The target is a sigma-E family RNA polymerase sigma-70 factor from Actinomycetes, a type of protein that directs the polymerase to particular promoters. Its site was a largely helical surface of leucines and aromatic residues, bordered by charged side chains, chiefly arginines.

Target sequence: MRDRADFERYVGERAPRLLRTAYLLCRDWATAEDLVQTALAKAWTAWRRVGANPDPYVYRILTNTHASWGRRRWRGEVPTGELPDTPQPSDPEARLSTRDALRTALTALPARQRAVIVLRYFEDLPDAAIGEILGCSVATVRSQASRALAKLRLDPAAKSAVNTGS

The starting design was a 72-residue minibinder with three helices: MKKSRKRSVKKIERALESFAKSLPDEDPIEMFYIVFIYAIIMMSFSPDGDDDPPLDKEVKKVLKKIFKKYFP

Every structure and every effect on binding described here was computed, and none was measured.

## Round 1: positions 30 and 60

With the binder's Glu30 changed to Ile and Lys60 to His, predicted binding was weaker than for the starting design. Glu30, in helix 2, had hydrogen-bonded to target Tyr23 and formed a salt bridge with target Arg103. Lys60, in helix 3, had paired with target Asp124. The variant could not be placed reliably, but isoleucine is uncharged and histidine mostly so, which suggested lost charge pairing as a cause.

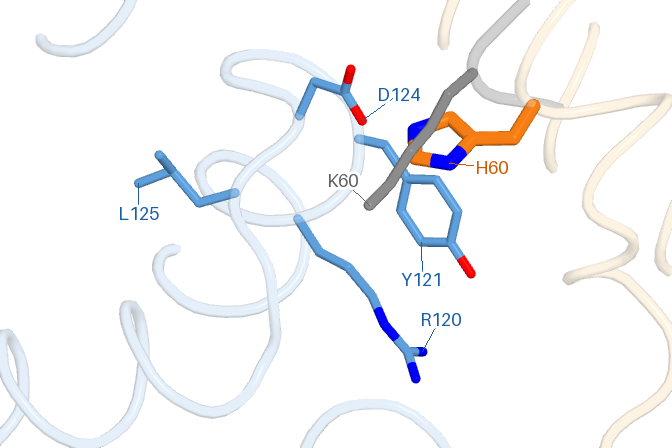
Lys60 to His near target Arg120, Tyr121 and Asp124, with the old side chain gray, the new one orange and target residues blue. The close-ups each come from a single predicted structure, whose polar contacts are dashed; the text goes by what most predictions agree on, which may be fewer bonds.

## Round 2: positions 33 and 36

After substitution of Tyr33 to Arg and Phe36 to Tyr, predicted engagement waned sharply. In helix 2, Tyr33 had lain against target Tyr23, Leu24, Arg27, Arg103 and Leu106, and Phe36 among target Leu24, Ile117, Val118, Tyr121 and Phe122. No dependable pose emerged. A positive charge beside arginines and a hydroxyl in a nonpolar pocket were both plausible costs.

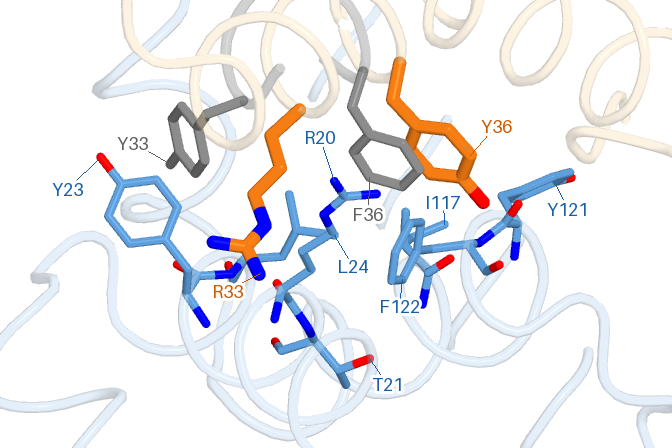
Tyr33 to Arg and Phe36 to Tyr, laid onto the earlier pose near target Tyr23, Leu24, Ile117 and Phe122.

## Round 3: positions 26 and 37

The substitutions Glu26 to Tyr and Ile37 to Arg were predicted to reduce affinity. Glu26, in a binder loop, had paired with target Arg99, while Ile37 in helix 2 had rested on target Leu102 and Leu106. The variant's placement was uncertain. Burying arginine among leucines may have hurt, as may losing the salt bridge.

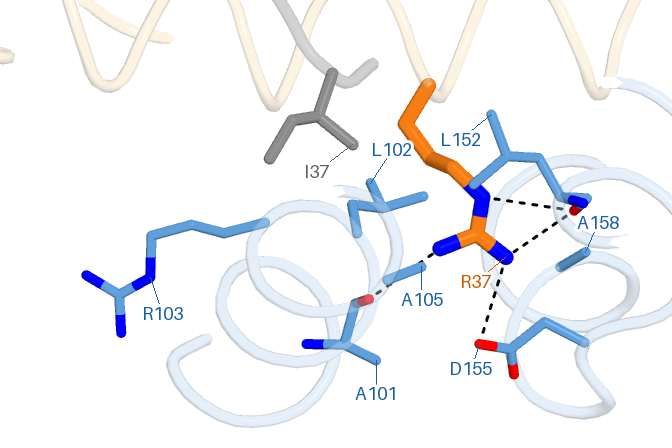
Ile37 to Arg near target Leu102, Arg103 and Leu152.

## Round 4: positions 19 and 34

With Phe19 to Tyr and Ile34 to Leu in place, predicted binding was stronger, and this variant became the running best. Tyr19 in helix 1 kept its contact with target Leu102. Leu34 in helix 2 also touched that leucine, but gave up isoleucine's contacts with target Arg99 and Arg103. Elsewhere, the binder's Leu23 and Pro24 reached target Arg99, and Phe36 reached target Leu106. A small resettling may have helped, though neither substitution was tested alone.

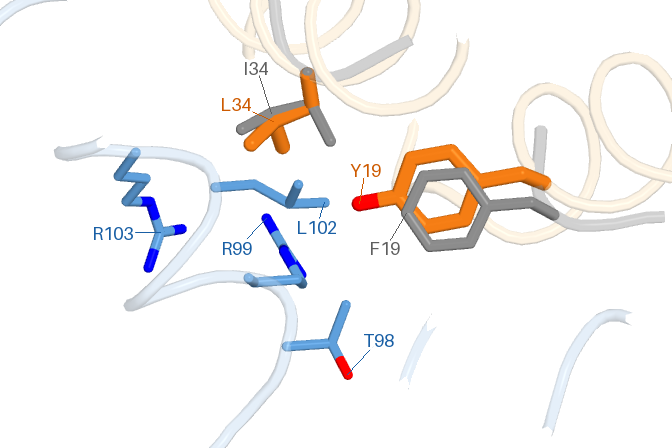
Ile34 to Leu and Phe19 to Tyr near target Thr98, Arg99, Leu102 and Arg103.

## Round 5: positions 32 and 60

When Phe32 went to Asp and Lys60 to Phe, modelled engagement fell steeply. Phe32 in helix 2 had covered target Arg20, Leu24 and Phe122, a surface that a small carboxylate would probably suit poorly. Phenylalanine at 60, like histidine before it, could not be expected to replace the salt bridge to target Asp124. No trustworthy pose was available to check either inference.

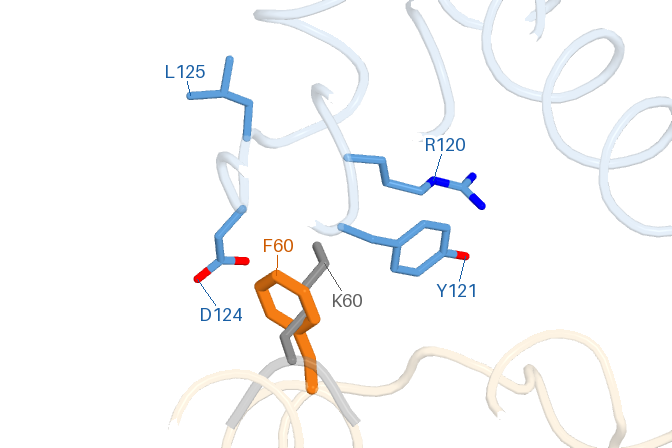
Lys60 to Phe, laid onto the earlier pose near target Arg120, Tyr121 and Asp124.

## Round 6: positions 33 and 44

Changing Tyr33 to Phe and Ser44 to Lys was predicted to reduce affinity greatly. Tyr33 had hydrogen-bonded to the backbone of target Arg103, and phenylalanine lacks its hydroxyl. Ser44, at the end of helix 2, had sat against target Leu149 and Arg153, where lysine might bring crowding and repulsion. The variant's position was unresolved, leaving both explanations open.

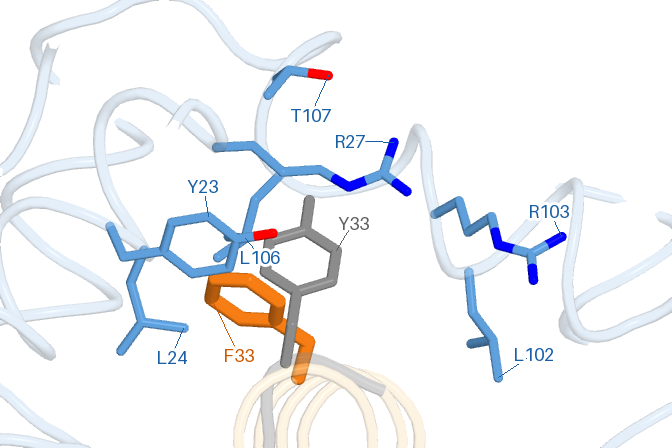
Tyr33 to Phe, laid onto the earlier pose near target Tyr23, Arg27, Arg103 and Leu106.

## Round 7: positions 11 and 30

With Lys11 to Arg and Glu30 to Thr in place, predicted binding was far weaker than for the running best, and the pose was unreliable. Lys11 in helix 1 had made no lasting target contact, whereas Glu30 had bridged target Arg27 and Arg103. Losing that carboxylate seemed the likelier cause.

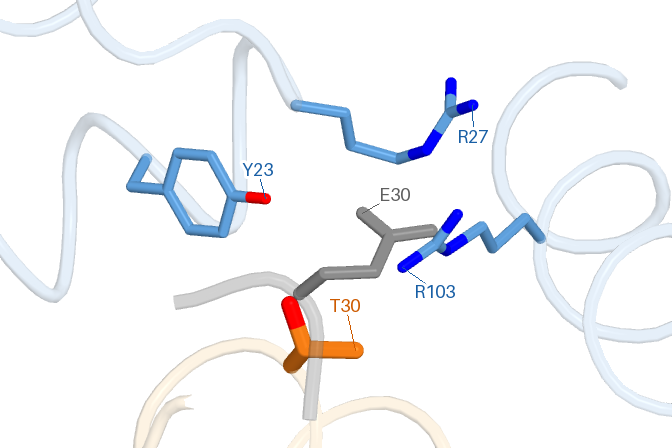
Glu30 to Thr near target Tyr23, Arg27 and Arg103.

## Round 8: positions 19 and 30

For the variant carrying Tyr19 to Trp and Glu30 to Arg, computed engagement dropped markedly, with no settled pose. Tryptophan enlarged the ring that had rested on target Leu102, to unknown effect. Arginine put a positive charge where the binder had faced target Arg27 and Arg103, so repulsion may have compounded the loss of the salt bridges.

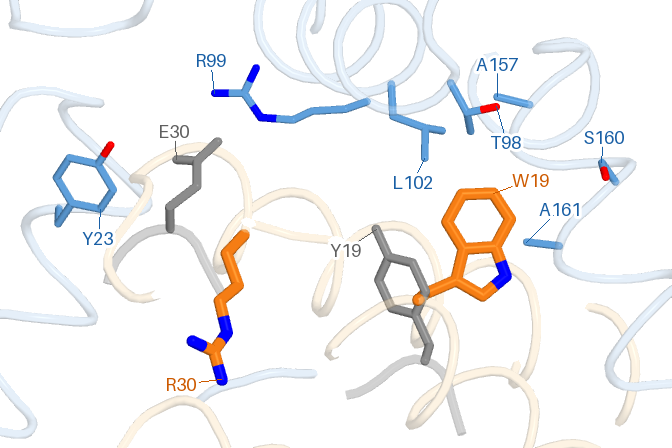
Tyr19 to Trp and Glu30 to Arg near target Tyr23, Arg99 and Leu102.

## Round 9: positions 36 and 44

Phe36 to Trp together with Ser44 to Gly was predicted to lower affinity greatly. Phe36 had fitted among target Leu24, Leu106, Ile117, Tyr121 and Phe122, which perhaps left no room for a larger ring. Glycine removed the side chain beside target Leu149 and Arg153 and could have loosened the helix end. The pose was too uncertain to tell.

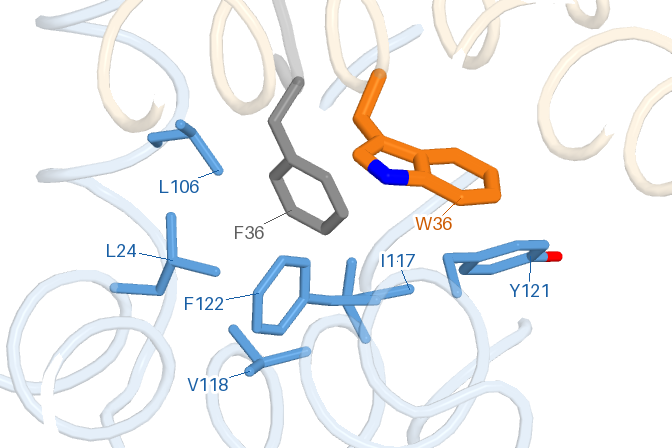
Phe36 to Trp near target Leu24, Leu106, Ile117, Tyr121 and Phe122.

## Round 10: positions 38 and 42

With Tyr38 to Phe and Met42 to Ala in helix 2, predicted binding was stronger than for the running best, and both were carried forward. The ring at 38 shifted its contact from target Leu102 to Val162, which Met42 had covered and Ala42 only grazed. The smaller neighbor may have made room for the more hydrophobic ring. The gain came even though Glu30 lost its salt bridge to target Arg27.

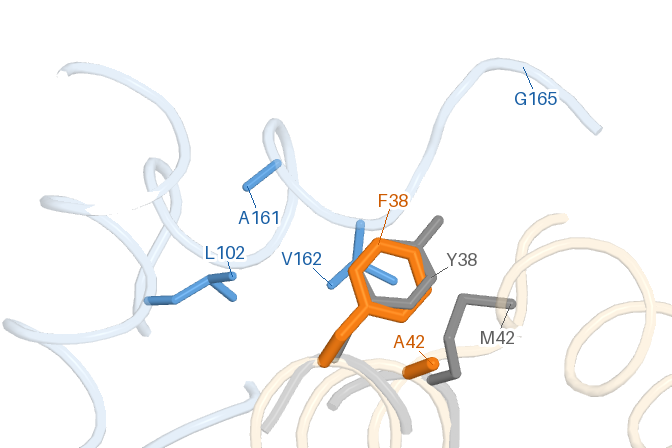
Tyr38 to Phe and Met42 to Ala near target Leu102, Ala161, Val162 and Gly165.

## Round 11: positions 29 and 41

After Ile29 to Leu and Ile41 to Val, both in helix 2, predicted engagement intensified, giving a new running best. Leu29 kept target Tyr23 and Trp29 and also reached target Leu19 and Arg20. Val41 stayed on target Ala158 and Val162 but lost Leu152. Glu30 regained target Arg27, and Phe38 touched target Leu102 as Leu34 left it. Leucine's broader coverage may have contributed, but the pair was not separated.

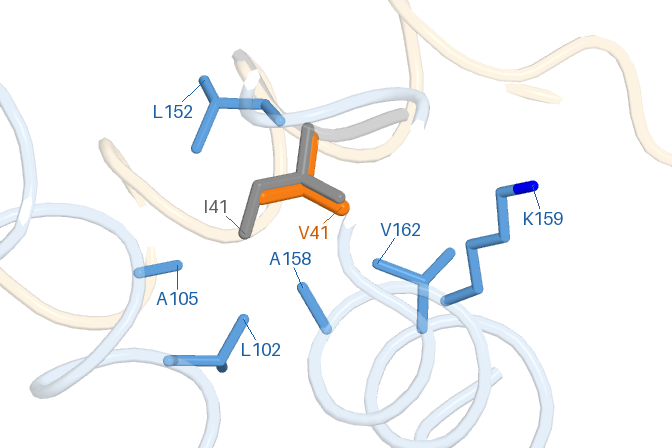
Ile41 to Val near target Leu152, Ala158 and Val162.

## Round 12: positions 34 and 48

The pair Leu34 to Asp and Asp48 to Pro was predicted to be strongly affinity-reducing. Leu34 had leaned on target Arg99, and aspartate added salt bridges to both Arg99 and Arg103. Loop position 48 had no stable contact before or after, while Leu29 lost target Leu19. The contacts did not readily explain so large a drop. Aspartate's poor helix propensity or the cost of shedding its water might have outweighed the bridges.

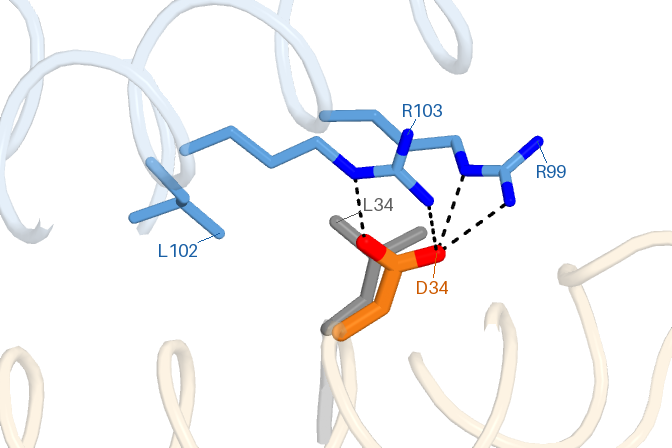
Leu34 to Asp near target Arg99, Leu102 and Arg103.

## Round 13: positions 26 and 64

With Glu26 to Asp and Lys64 to Gln in place, modelled binding was much weaker than for the running best. Neither acid at 26 held a persistent contact. In helix 3, Gln64 traded lysine's salt bridge with target Asp124 for a hydrogen bond to the backbone of target Phe122, possibly a poor exchange. Glu30 also lost its bridge to target Arg27, and Ser44 its packing against target Arg153.

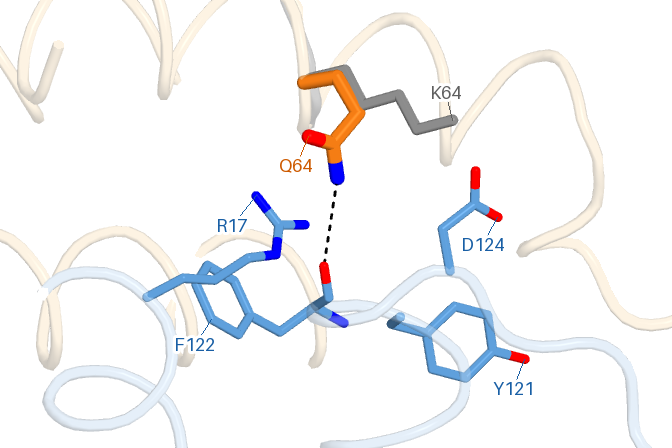
Lys64 to Gln near target Tyr121, Phe122 and Asp124.

## Round 14: positions 26 and 37

Under Glu26 to Asp and Ile37 to Ala, predicted engagement persisted essentially unchanged, and the running best was retained. Ala37 still touched target Leu102 and Leu106, though no longer Leu152, so a small nonpolar residue appeared sufficient. Asp26 again stayed clear of the target, and its apparent tolerance here pointed toward Gln64 in the previous round's decline.

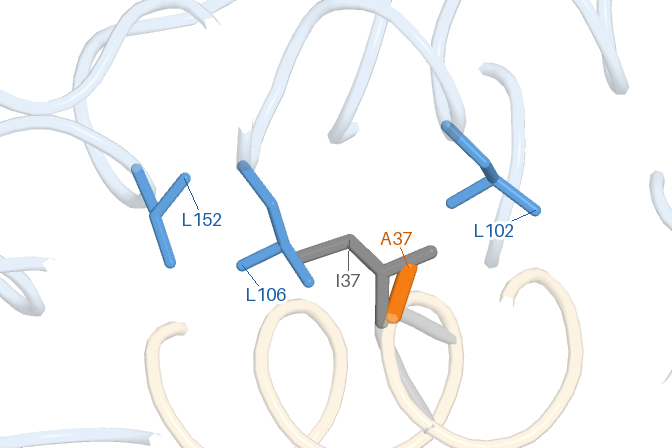
Ile37 to Ala near target Leu102, Leu106 and Leu152.

## Round 15: positions 44 and 64

Ser44 to Ala combined with Lys64 to Gln was predicted to reduce affinity. Ala44 kept target Leu149 but lost both the packing and the backbone hydrogen bond with target Arg153. Gln64 again bonded to the backbone of target Phe122 and left Asp124 without its salt bridge to position 64. Either loss could have mattered.

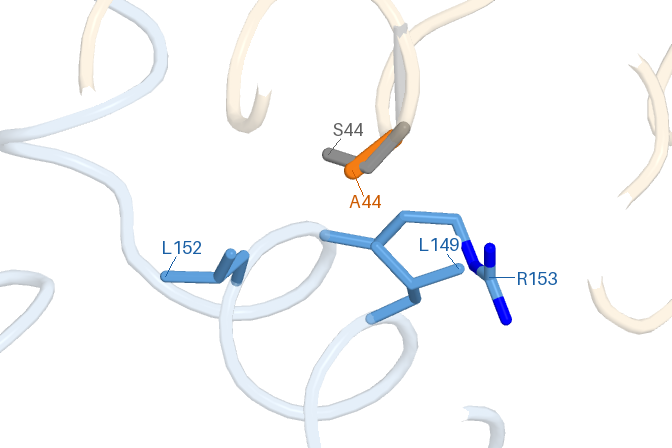
Ser44 to Ala near target Leu149, Leu152 and Arg153.

## Round 16: positions 34 and 64

With Leu34 to Asp and Lys64 to Gln in place, predicted binding was far weaker than for the running best. Asp34 again bridged target Arg99 and Arg103, while Gln64 merely brushed target Arg17 and Phe122. The binder's Asp56 lost its hydrogen bond to target Tyr121. As in round 12, added salt bridges at 34 did not ensure a better prediction.

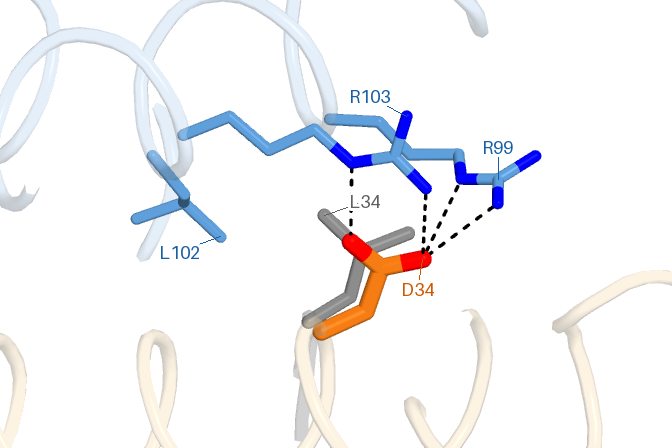
Leu34 to Asp beside target Arg99, Leu102 and Arg103.

## The final design

The overall best came from round 11, with a confidently modelled interface and far stronger predicted binding than the start. It carried Phe19 to Tyr, Ile29 to Leu, Ile34 to Leu, Tyr38 to Phe, Ile41 to Val and Met42 to Ala.

Final sequence: MKKSRKRSVKKIERALESYAKSLPDEDPLEMFYLVFIFAIVAMSFSPDGDDDPPLDKEVKKVLKKIFKKYFP

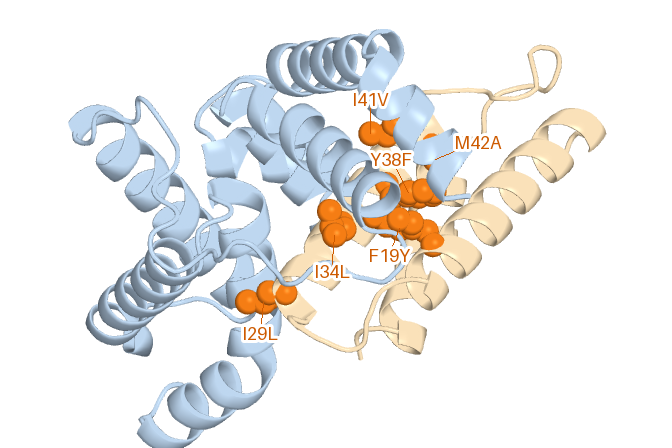
The final complex, with the target pale blue, the binder pale orange and side chains that differ from the start as orange spheres.

## What the predictions favored

Substitutions were always paired, so preferences at single positions remained inferences. Helix 2 carried most of the interface, and the predictions favored keeping its aromatic core: Phe32 over target Leu24 and Phe122, Tyr33 between target Tyr23 and Leu106, and Phe36 against target Ile117 and Tyr121. Around this core they favored modest hydrophobic adjustments, with leucine at 29 and 34, phenylalanine at 38, valine at 41 and alanine at 42. Position 37 accepted isoleucine or alanine.

At the edges, the predictions favored Glu30 facing target Arg27 and Arg103, Lys60 and Lys64 facing target Asp124, and Ser44 beside target Arg153. They argued against removing those charge pairs, enlarging Phe36, or placing charged side chains at 32, 33, 34 or 37, even where a new salt bridge could form.